Minibinder design against the molybdopterin synthase sulfur carrier subunit

The target is the bacterial molybdopterin synthase sulfur carrier subunit.

Target sequence: MGVKVIIPTPLRQYADKNASVVVEGKTVDEVMQNLTALHGELKRHLYGEDGKLRRFVNIYRNEEDIRYLEKENTPVKDNDVLNIVPSIAGGNIHFGNEAVLPGIPGRK

Starting binder sequence: GKKKDEKARKKFKKLVKKKAKKHGLPLSDELIDAIVEIFPEDDEDDPEEDIEIFFDWFAQDKDFKAAFQNALR

All structures and binding outcomes here are computational predictions, and none has been measured.

Round 1. The starting binder, the first template, receives F39Y in helix 2 and D50T and F58I in helix 3. It has no reliably modelled position on the target, so the old residues have no assignable contacts. Relative to the template, the changes leave the predicted association about the same. The placement remains uncertain, and the template stays.

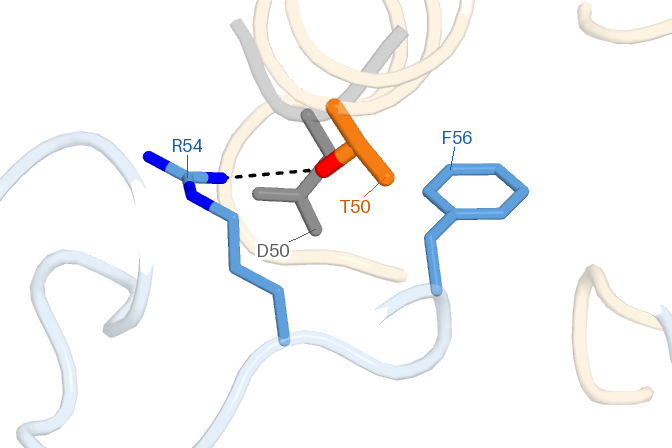
Binder change D50T, with the old side chain in gray, the new one in orange and target R54 and F56 in blue. In every panel, a dashed line is a polar contact in that particular model; the text follows the consensus of the predictions, so the two can differ.

Round 2. E41D shortens an acidic side chain in a binder loop, again with no known contacts. In this model, the binder appears no better or worse at binding the target. It still lacks a dependable placement, and the change is dropped.

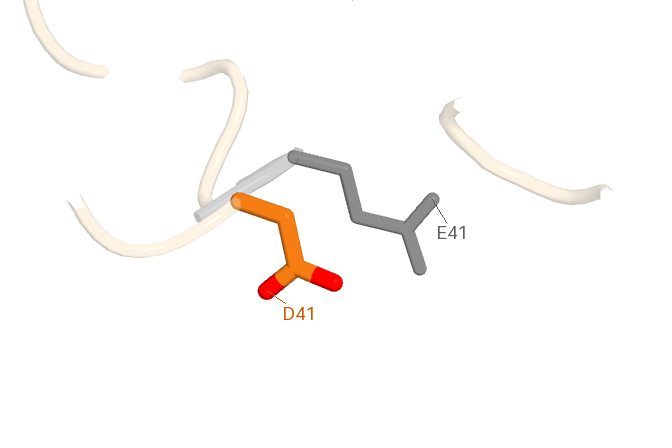
Binder change E41D, with no target residue near enough to draw.

Round 3. E37D and I38T alter neighbors in helix 2, neither with an established partner. Predicted affinity improves, and both changes enter the template. A defined complex now emerges: D37 grazes target A89, while T38 packs against target F56 and I88 and hydrogen bonds to the backbone of A89. Threonine offers a methyl group for packing and a hydroxyl for bonding, which plausibly suits this spot, though its effect is not separated from that of E37D.

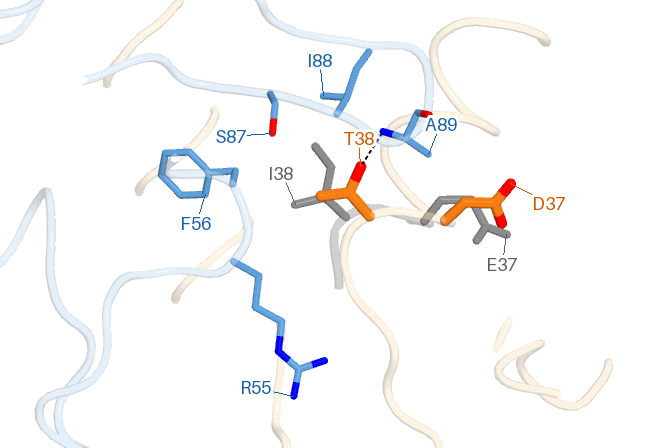
Binder changes I38T and E37D, with target R55, F56, S87, I88 and A89.

Round 4. The changes are E30K in helix 2, E49T in helix 3 and F68L in helix 4. Binder E30 has no lasting target contact, and F68 brushes target I93. Binder E49 forms a salt bridge with target R54 but also lies near the target's own E49. Together, the changes strengthen the predicted association, and all are kept. K30 and T49 make no persistent contact, and L68 still brushes I93. Binder D61 gains packing on target T9, while binder A34, W57 and A71 lose theirs on target I88, P10 and I93, respectively. Relief of charge repulsion may outweigh the lost salt bridge, but no change is tested alone.

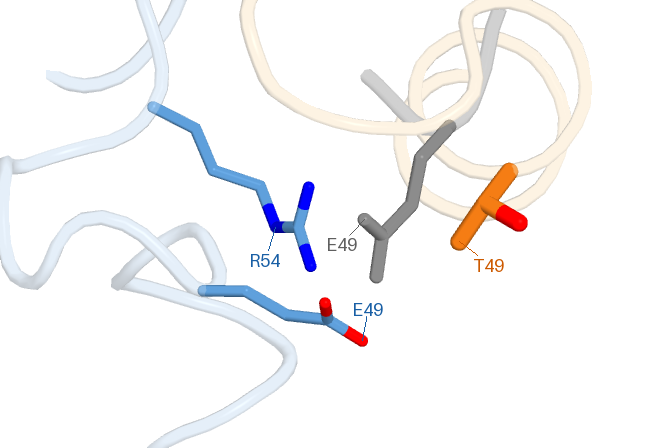
Binder change E49T, with target E49 and R54.

Round 5. D45N falls in a loop, and D56V and F58M in helix 3. Binder D45 sits near the like charges of target E49 and D50, D56 skims target P10, and F58 packs against target P86 and I93. The modelled binder appears worse at binding, so the template stands. N45 only grazes the acidic pair, and V56 and M58 hold no contact. Binder W57 and Q60 gain packing on target P10 but lose hydrogen bonds to the target's H45 backbone and Q13, respectively. Losing those bonds and the aromatic packing may cost more than neutralizing D45 returns.

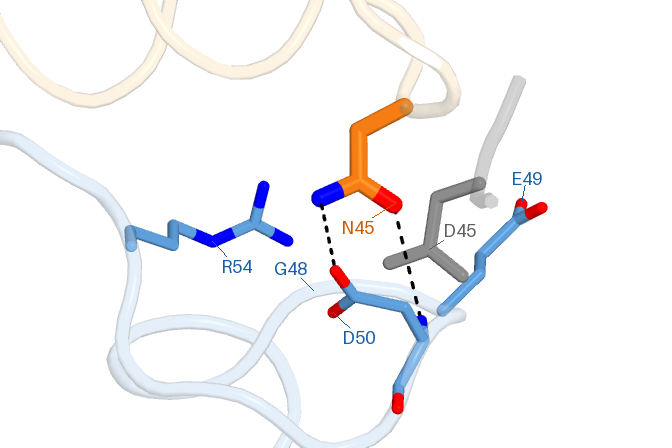
Binder change D45N, with target G48, E49, D50 and R54.

Round 6. I53L and F54L place leucines side by side in helix 3. Binder I53 rests on target H45, R54 and F56, and binder F54 on target F56 and I88. Predicted affinity is compromised, and neither change is kept. The leucines keep the same partners, but the surroundings rearrange: binder W57 gains packing on target P10 and V85 while losing its bond to the H45 backbone, and binder T38 and F58 leave target F56 and P86, respectively. Shape, beyond hydrophobicity alone, seems to matter here.

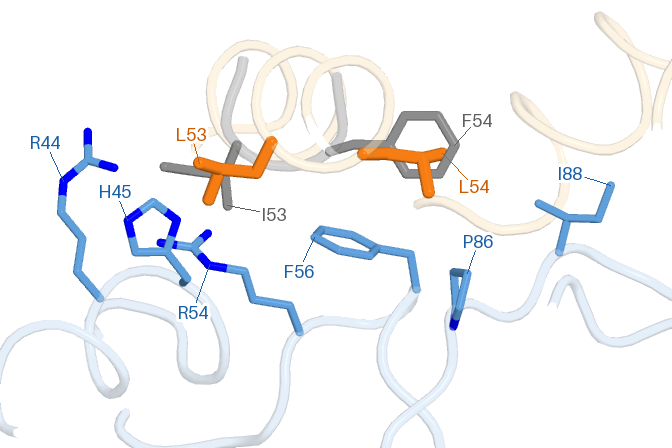
Binder changes I53L and F54L, with target R44, H45, R54, F56, P86 and I88.

Round 7. F39W, I53V and A67L span helices 2, 3 and 4. Binder F39 contacts target F56, I53 contacts target H45, R54 and F56, and A67 contacts target F95. Against the template, the predicted association weakens greatly, and the set is dropped. Each new residue retains its partners, and some packing is gained elsewhere. However, binder T38 and W57 lose their hydrogen bonds to the backbones of target A89 and H45. The altered bulk may shift the helices enough to break these bonds, though the responsible change is unclear.

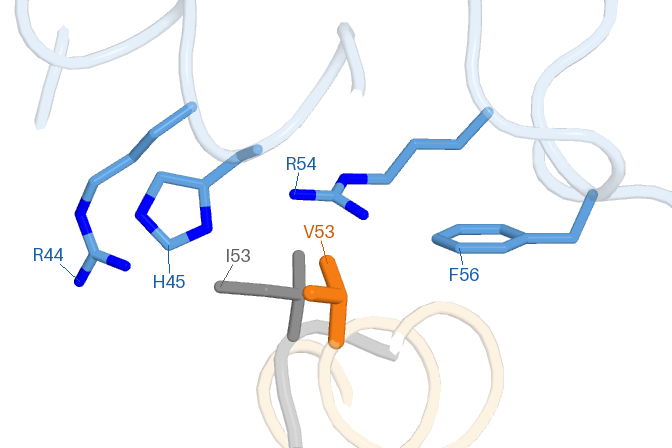
Binder change I53V, with target R44, H45, R54 and F56.

Round 8. The changes are L25V in a loop, D56E in helix 3 and F64L in helix 4. Binder L25 has no regular partner, D56 skims target P10, and F64 covers target P8, P10, P86 and F95. In this model, the binder appears better at binding, and it becomes the template. V25 makes no contact, E56 forms a salt bridge with target R44, and L64 keeps P10 and F95. Binder F54 now reaches target I93, W57 returns to target P10, and Q60 bonds to the P10 backbone, although W57 loses its bond to target H45. Glutamate's extra methylene probably brings R44 within reach, and the smaller leucine may let its neighbors settle closer.

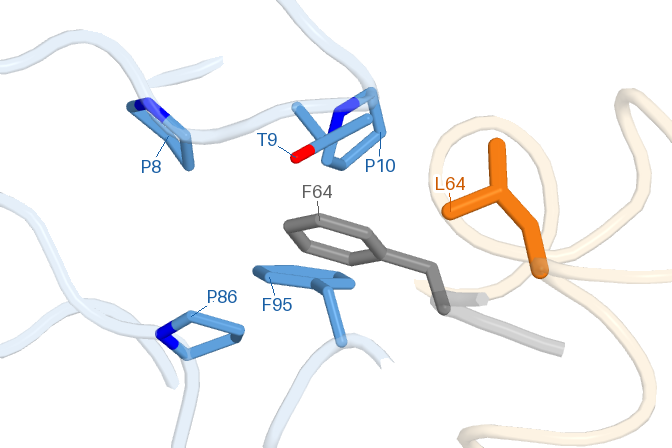
Binder change F64L, with target P8, T9, P10, P86 and F95.

Round 9. I53F alone puts a ring in place of the isoleucine lying against target H45, R54 and F56. Predicted affinity is severely compromised, and the template stays. F53 adds target R44 but loses target F56. Binder E56 trades its R44 salt bridge for hydrogen bonds to target Y14 and H45, while binder F54 and W57 lose target I93 and L46, respectively. The ring is probably too bulky for this site and displaces its neighbors.

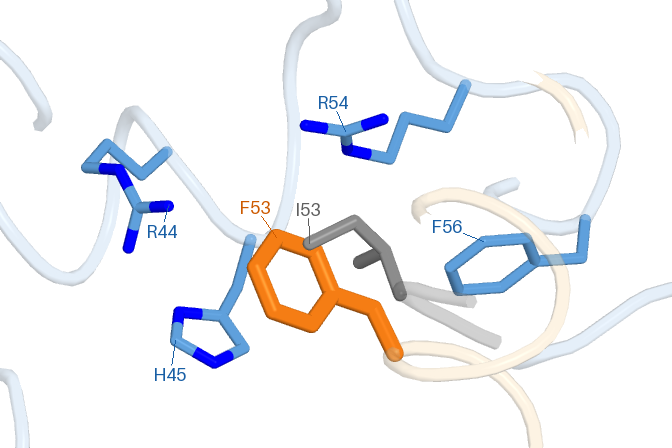
Binder change I53F, with target R44, H45, R54 and F56.

Round 10. I53L is combined with F58Y and A67F. In the template, binder I53 meets target H45, R54 and F56, F58 meets target P86, I93 and F95, and A67 meets F95. The changes sharply weaken the predicted association and are discarded. The binder can no longer be placed reliably, so there are no new contacts to explain the result. Crowding near target F95 is one possibility.

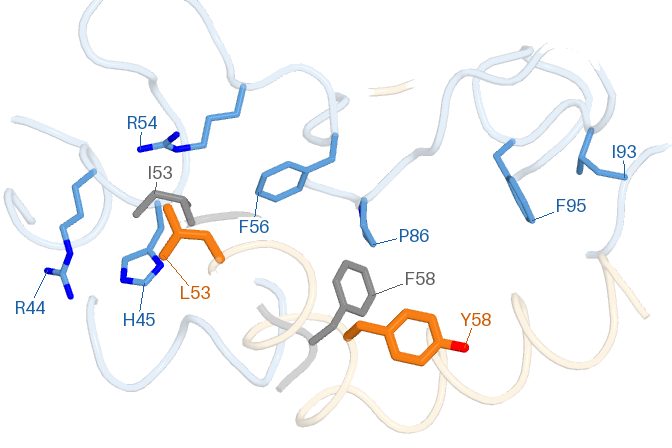
Binder changes I53L and F58Y, with target R44, H45, R54, F56, P86, I93 and F95.

Round 11. The changes are A34V in helix 2, D45E and F58Y. Binder A34 packs against target I88 and A89, D45 lies near the like charge of target D50, and F58 sits on target P86, I93 and F95. The modelled binder appears far worse at binding, and the template holds. V34 keeps only I88, E45 has no stable contact, and Y58 keeps only P86. Binder T38 leaves target I88, F54 leaves target I93, and the E56 salt bridge breaks. Tyrosine's hydroxyl may suit this nonpolar patch poorly, and valine may crowd helix 2.

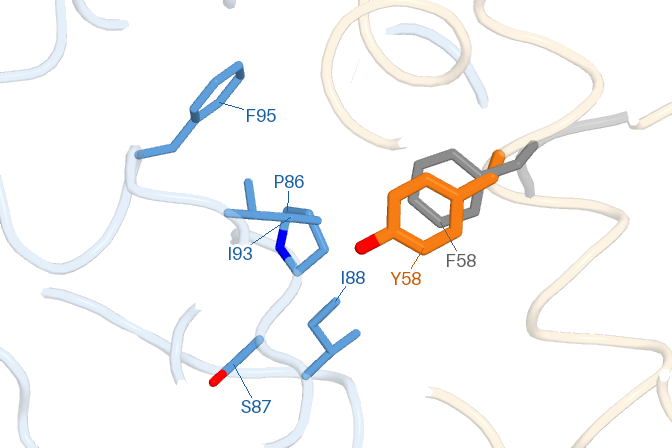
Binder change F58Y, with target P86, S87, I88, I93 and F95.

Round 12. E41D is paired with I53F. Binder E41 has no sustained contact, and I53 packs against target H45, R54 and F56. Predicted affinity falls, and the pair is dropped. D41 finds no partner, and F53 adds target R44 as the binder shifts position. Binder E56 again loses its salt bridge, and binder F54 again loses target I93, consistent with an oversized ring. The contacts do not clearly explain why the loss is smaller than in round 9.

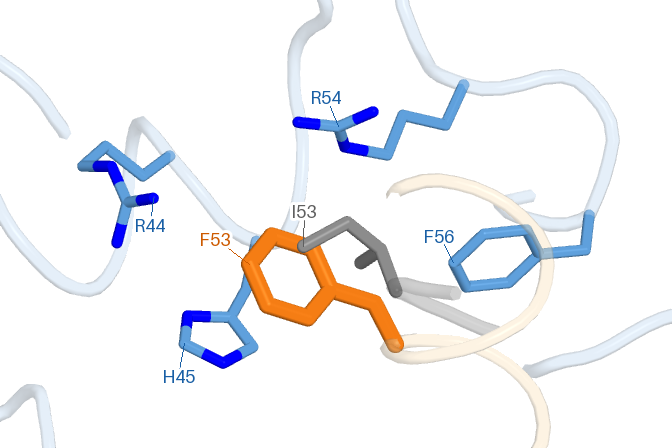
Binder change I53F, with target R44, H45, R54 and F56.

Round 13. F54M alone replaces the binder ring that spans target F56, I88 and I93. Relative to the template, the predicted association is much weaker, so F54 stays. M54 retains only target F56, and the binder moves. Its F58 slides from target I93 to I88, and its Q60 backbone-directed bond and L64 packing at target P10 are lost. A broad, rigid ring probably bridges this surface better than flexible methionine, which also fits the leucine result in round 6.

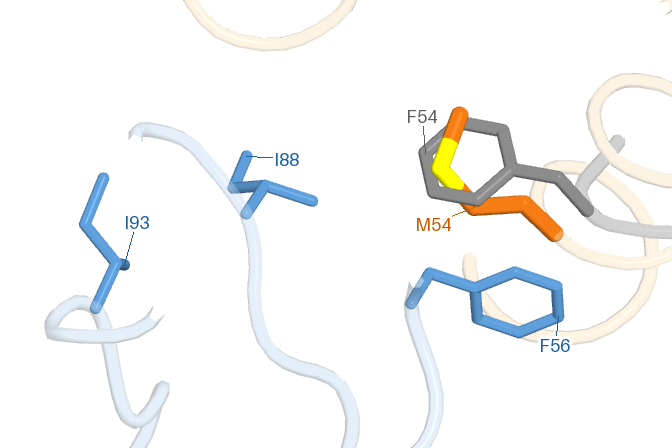
Binder change F54M, with target F56, I88 and I93.

Round 14. I53F and F58Y alter helix 3, where I53 contacts target H45, R54 and F56, and F58 contacts target P86, I93 and F95. In this model, the binder appears much worse at binding, and neither change is carried forward. The binder shifts, F53 exchanges target F56 for R44, and Y58 loses steady contact. The surrounding losses repeat those of round 9, so I53F could account for the decline without F58Y.

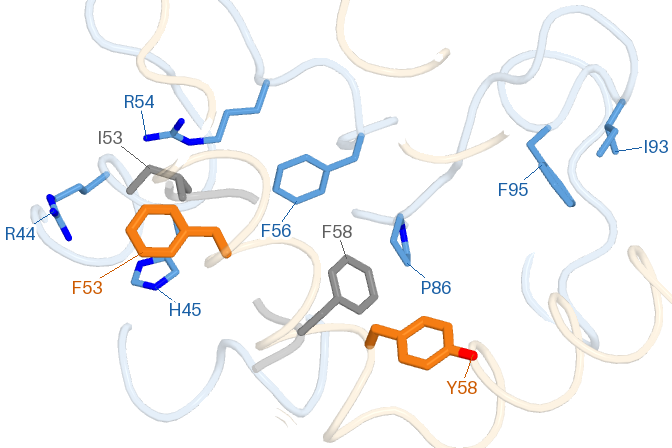
Binder changes I53F and F58Y, with target R44, H45, R54, F56, P86, I93 and F95.

Round 15. E41D is tried alone on the current template, where E41 has no consistent partner. Predicted affinity is compromised, and E41 remains. D41 has no partner either. Binder T38 gains target R55, but binder F54 loses target I93 and Q60 loses its bond to the target P10 backbone. Local contacts do not explain these distant effects.

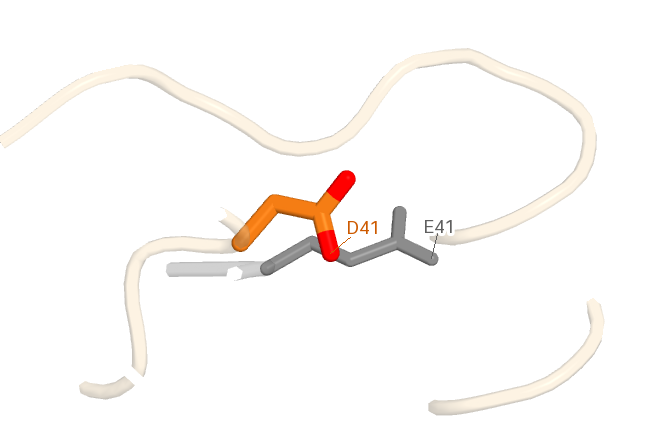
Binder change E41D, with no target residue within drawing range.

Round 16. E56R reverses the binder charge paired with target R44. Alongside it, Q60L replaces a loop residue that packs on target P10 and hydrogen bonds to the P10 backbone and Q13. The changes weaken the predicted association, and the template is retained. R56 only grazes target P10 and Y14, and L60 keeps the packing without the bonds. Helix 4 gains some packing on target P86 and F95, but binder F54, F58 and A71 all leave target I93. The lost polar pairings are a likely cause, since arginine repels R44 and leucine's side chain cannot hydrogen bond.

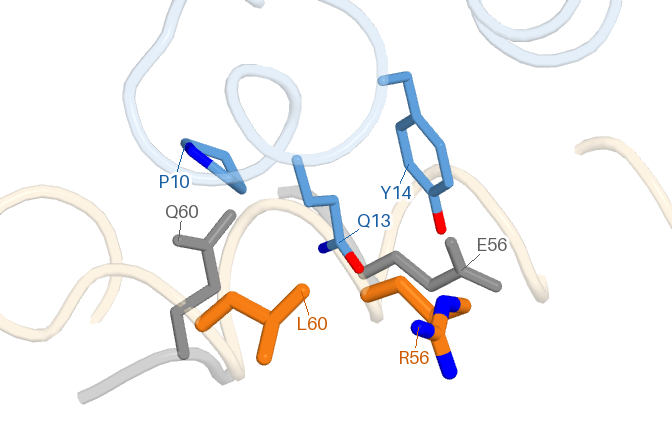
Binder changes Q60L and E56R, with the old binder overlaid on the new pose, and target P10, Q13 and Y14.

Round 17. P40I replaces a helix 2 proline that packs against target R55. The modelled binder appears better at binding and becomes the template. I40 itself makes no lasting contact, but binder I35 gains target I88 and binder I53 gains target R44. The benefit is probably indirect: removing proline's backbone constraint may let the helix and following loop seat better.

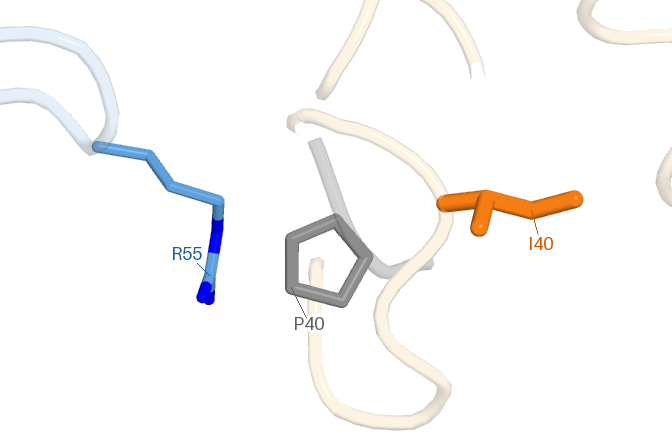
Binder change P40I, with target R55.

Round 18. E41D is combined with A67R. Binder E41 now packs against target R55, and A67 against target F95. Predicted affinity is essentially unaltered, and the template stays. Both new residues keep that packing, while D41 adds a salt bridge with R55 and R67 hydrogen bonds to the backbone of target H94. The cost of shedding water and ordering these side chains may offset the new bonds.

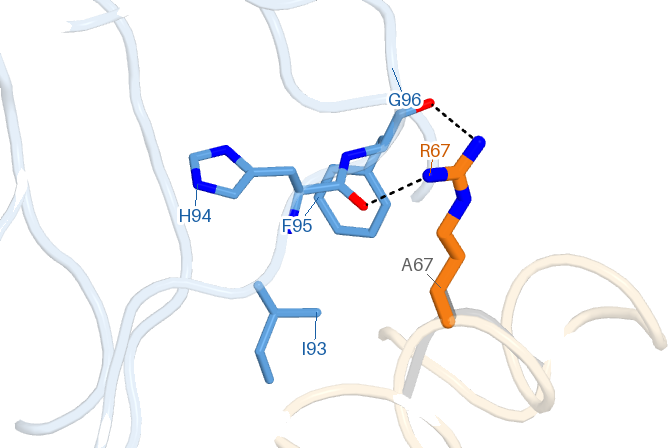
Binder change A67R, with target I93, H94, F95 and G96.

The best design is that of round 17, carrying L25V, E30K, E37D, I38T, P40I, E49T, D56E, F64L and F68L. It has a confidently modelled interface and is predicted to bind far better than the start.

Final binder sequence: GKKKDEKARKKFKKLVKKKAKKHGVPLSDKLIDAIVDTFIEDDEDDPETDIEIFFEWFAQDKDLKAALQNALR

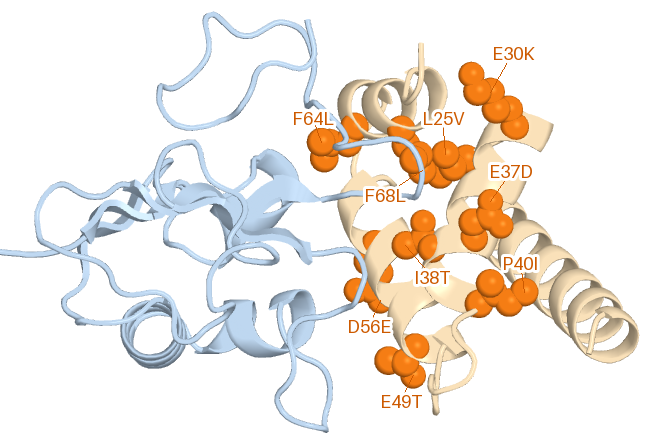
The final complex, with the target in pale blue, the binder in pale orange and side chains that differ from the start as orange spheres.

The predictions favor a closely fitted hydrophobic face on binder helix 3. W57, never varied, lies against target P8, P10, L11, H45, L46, F56, V57 and P86 and bonds to the H45 backbone. Beside it, they favor isoleucine at binder 53 against target R44, H45, R54 and F56, phenylalanine at 54 across target F56, I88 and I93, and phenylalanine at 58 on target P86, I93 and F95. Leucine at binder 64 covers target P10 and F95.

Around this core, the favored design has polar side chains with specific partners: T38 for the target A89 backbone, Q60 for the target P10 backbone and Q13, and E56 for target R44. Binder D43 and E44 pair with target R55, and binder D50 with target R54. Isoleucine is preferred to proline at binder 40.

The clearest things to avoid, each tested alone, are phenylalanine at binder 53 and methionine at 54. On evidence from combined changes only, the predictions also disfavor other replacements at 53 and 58, an acid near target E49, and giving up the polar pairings at binder 56 and 60. Added salt bridges or hydrogen bonds at the edge do not by themselves ensure better predicted binding.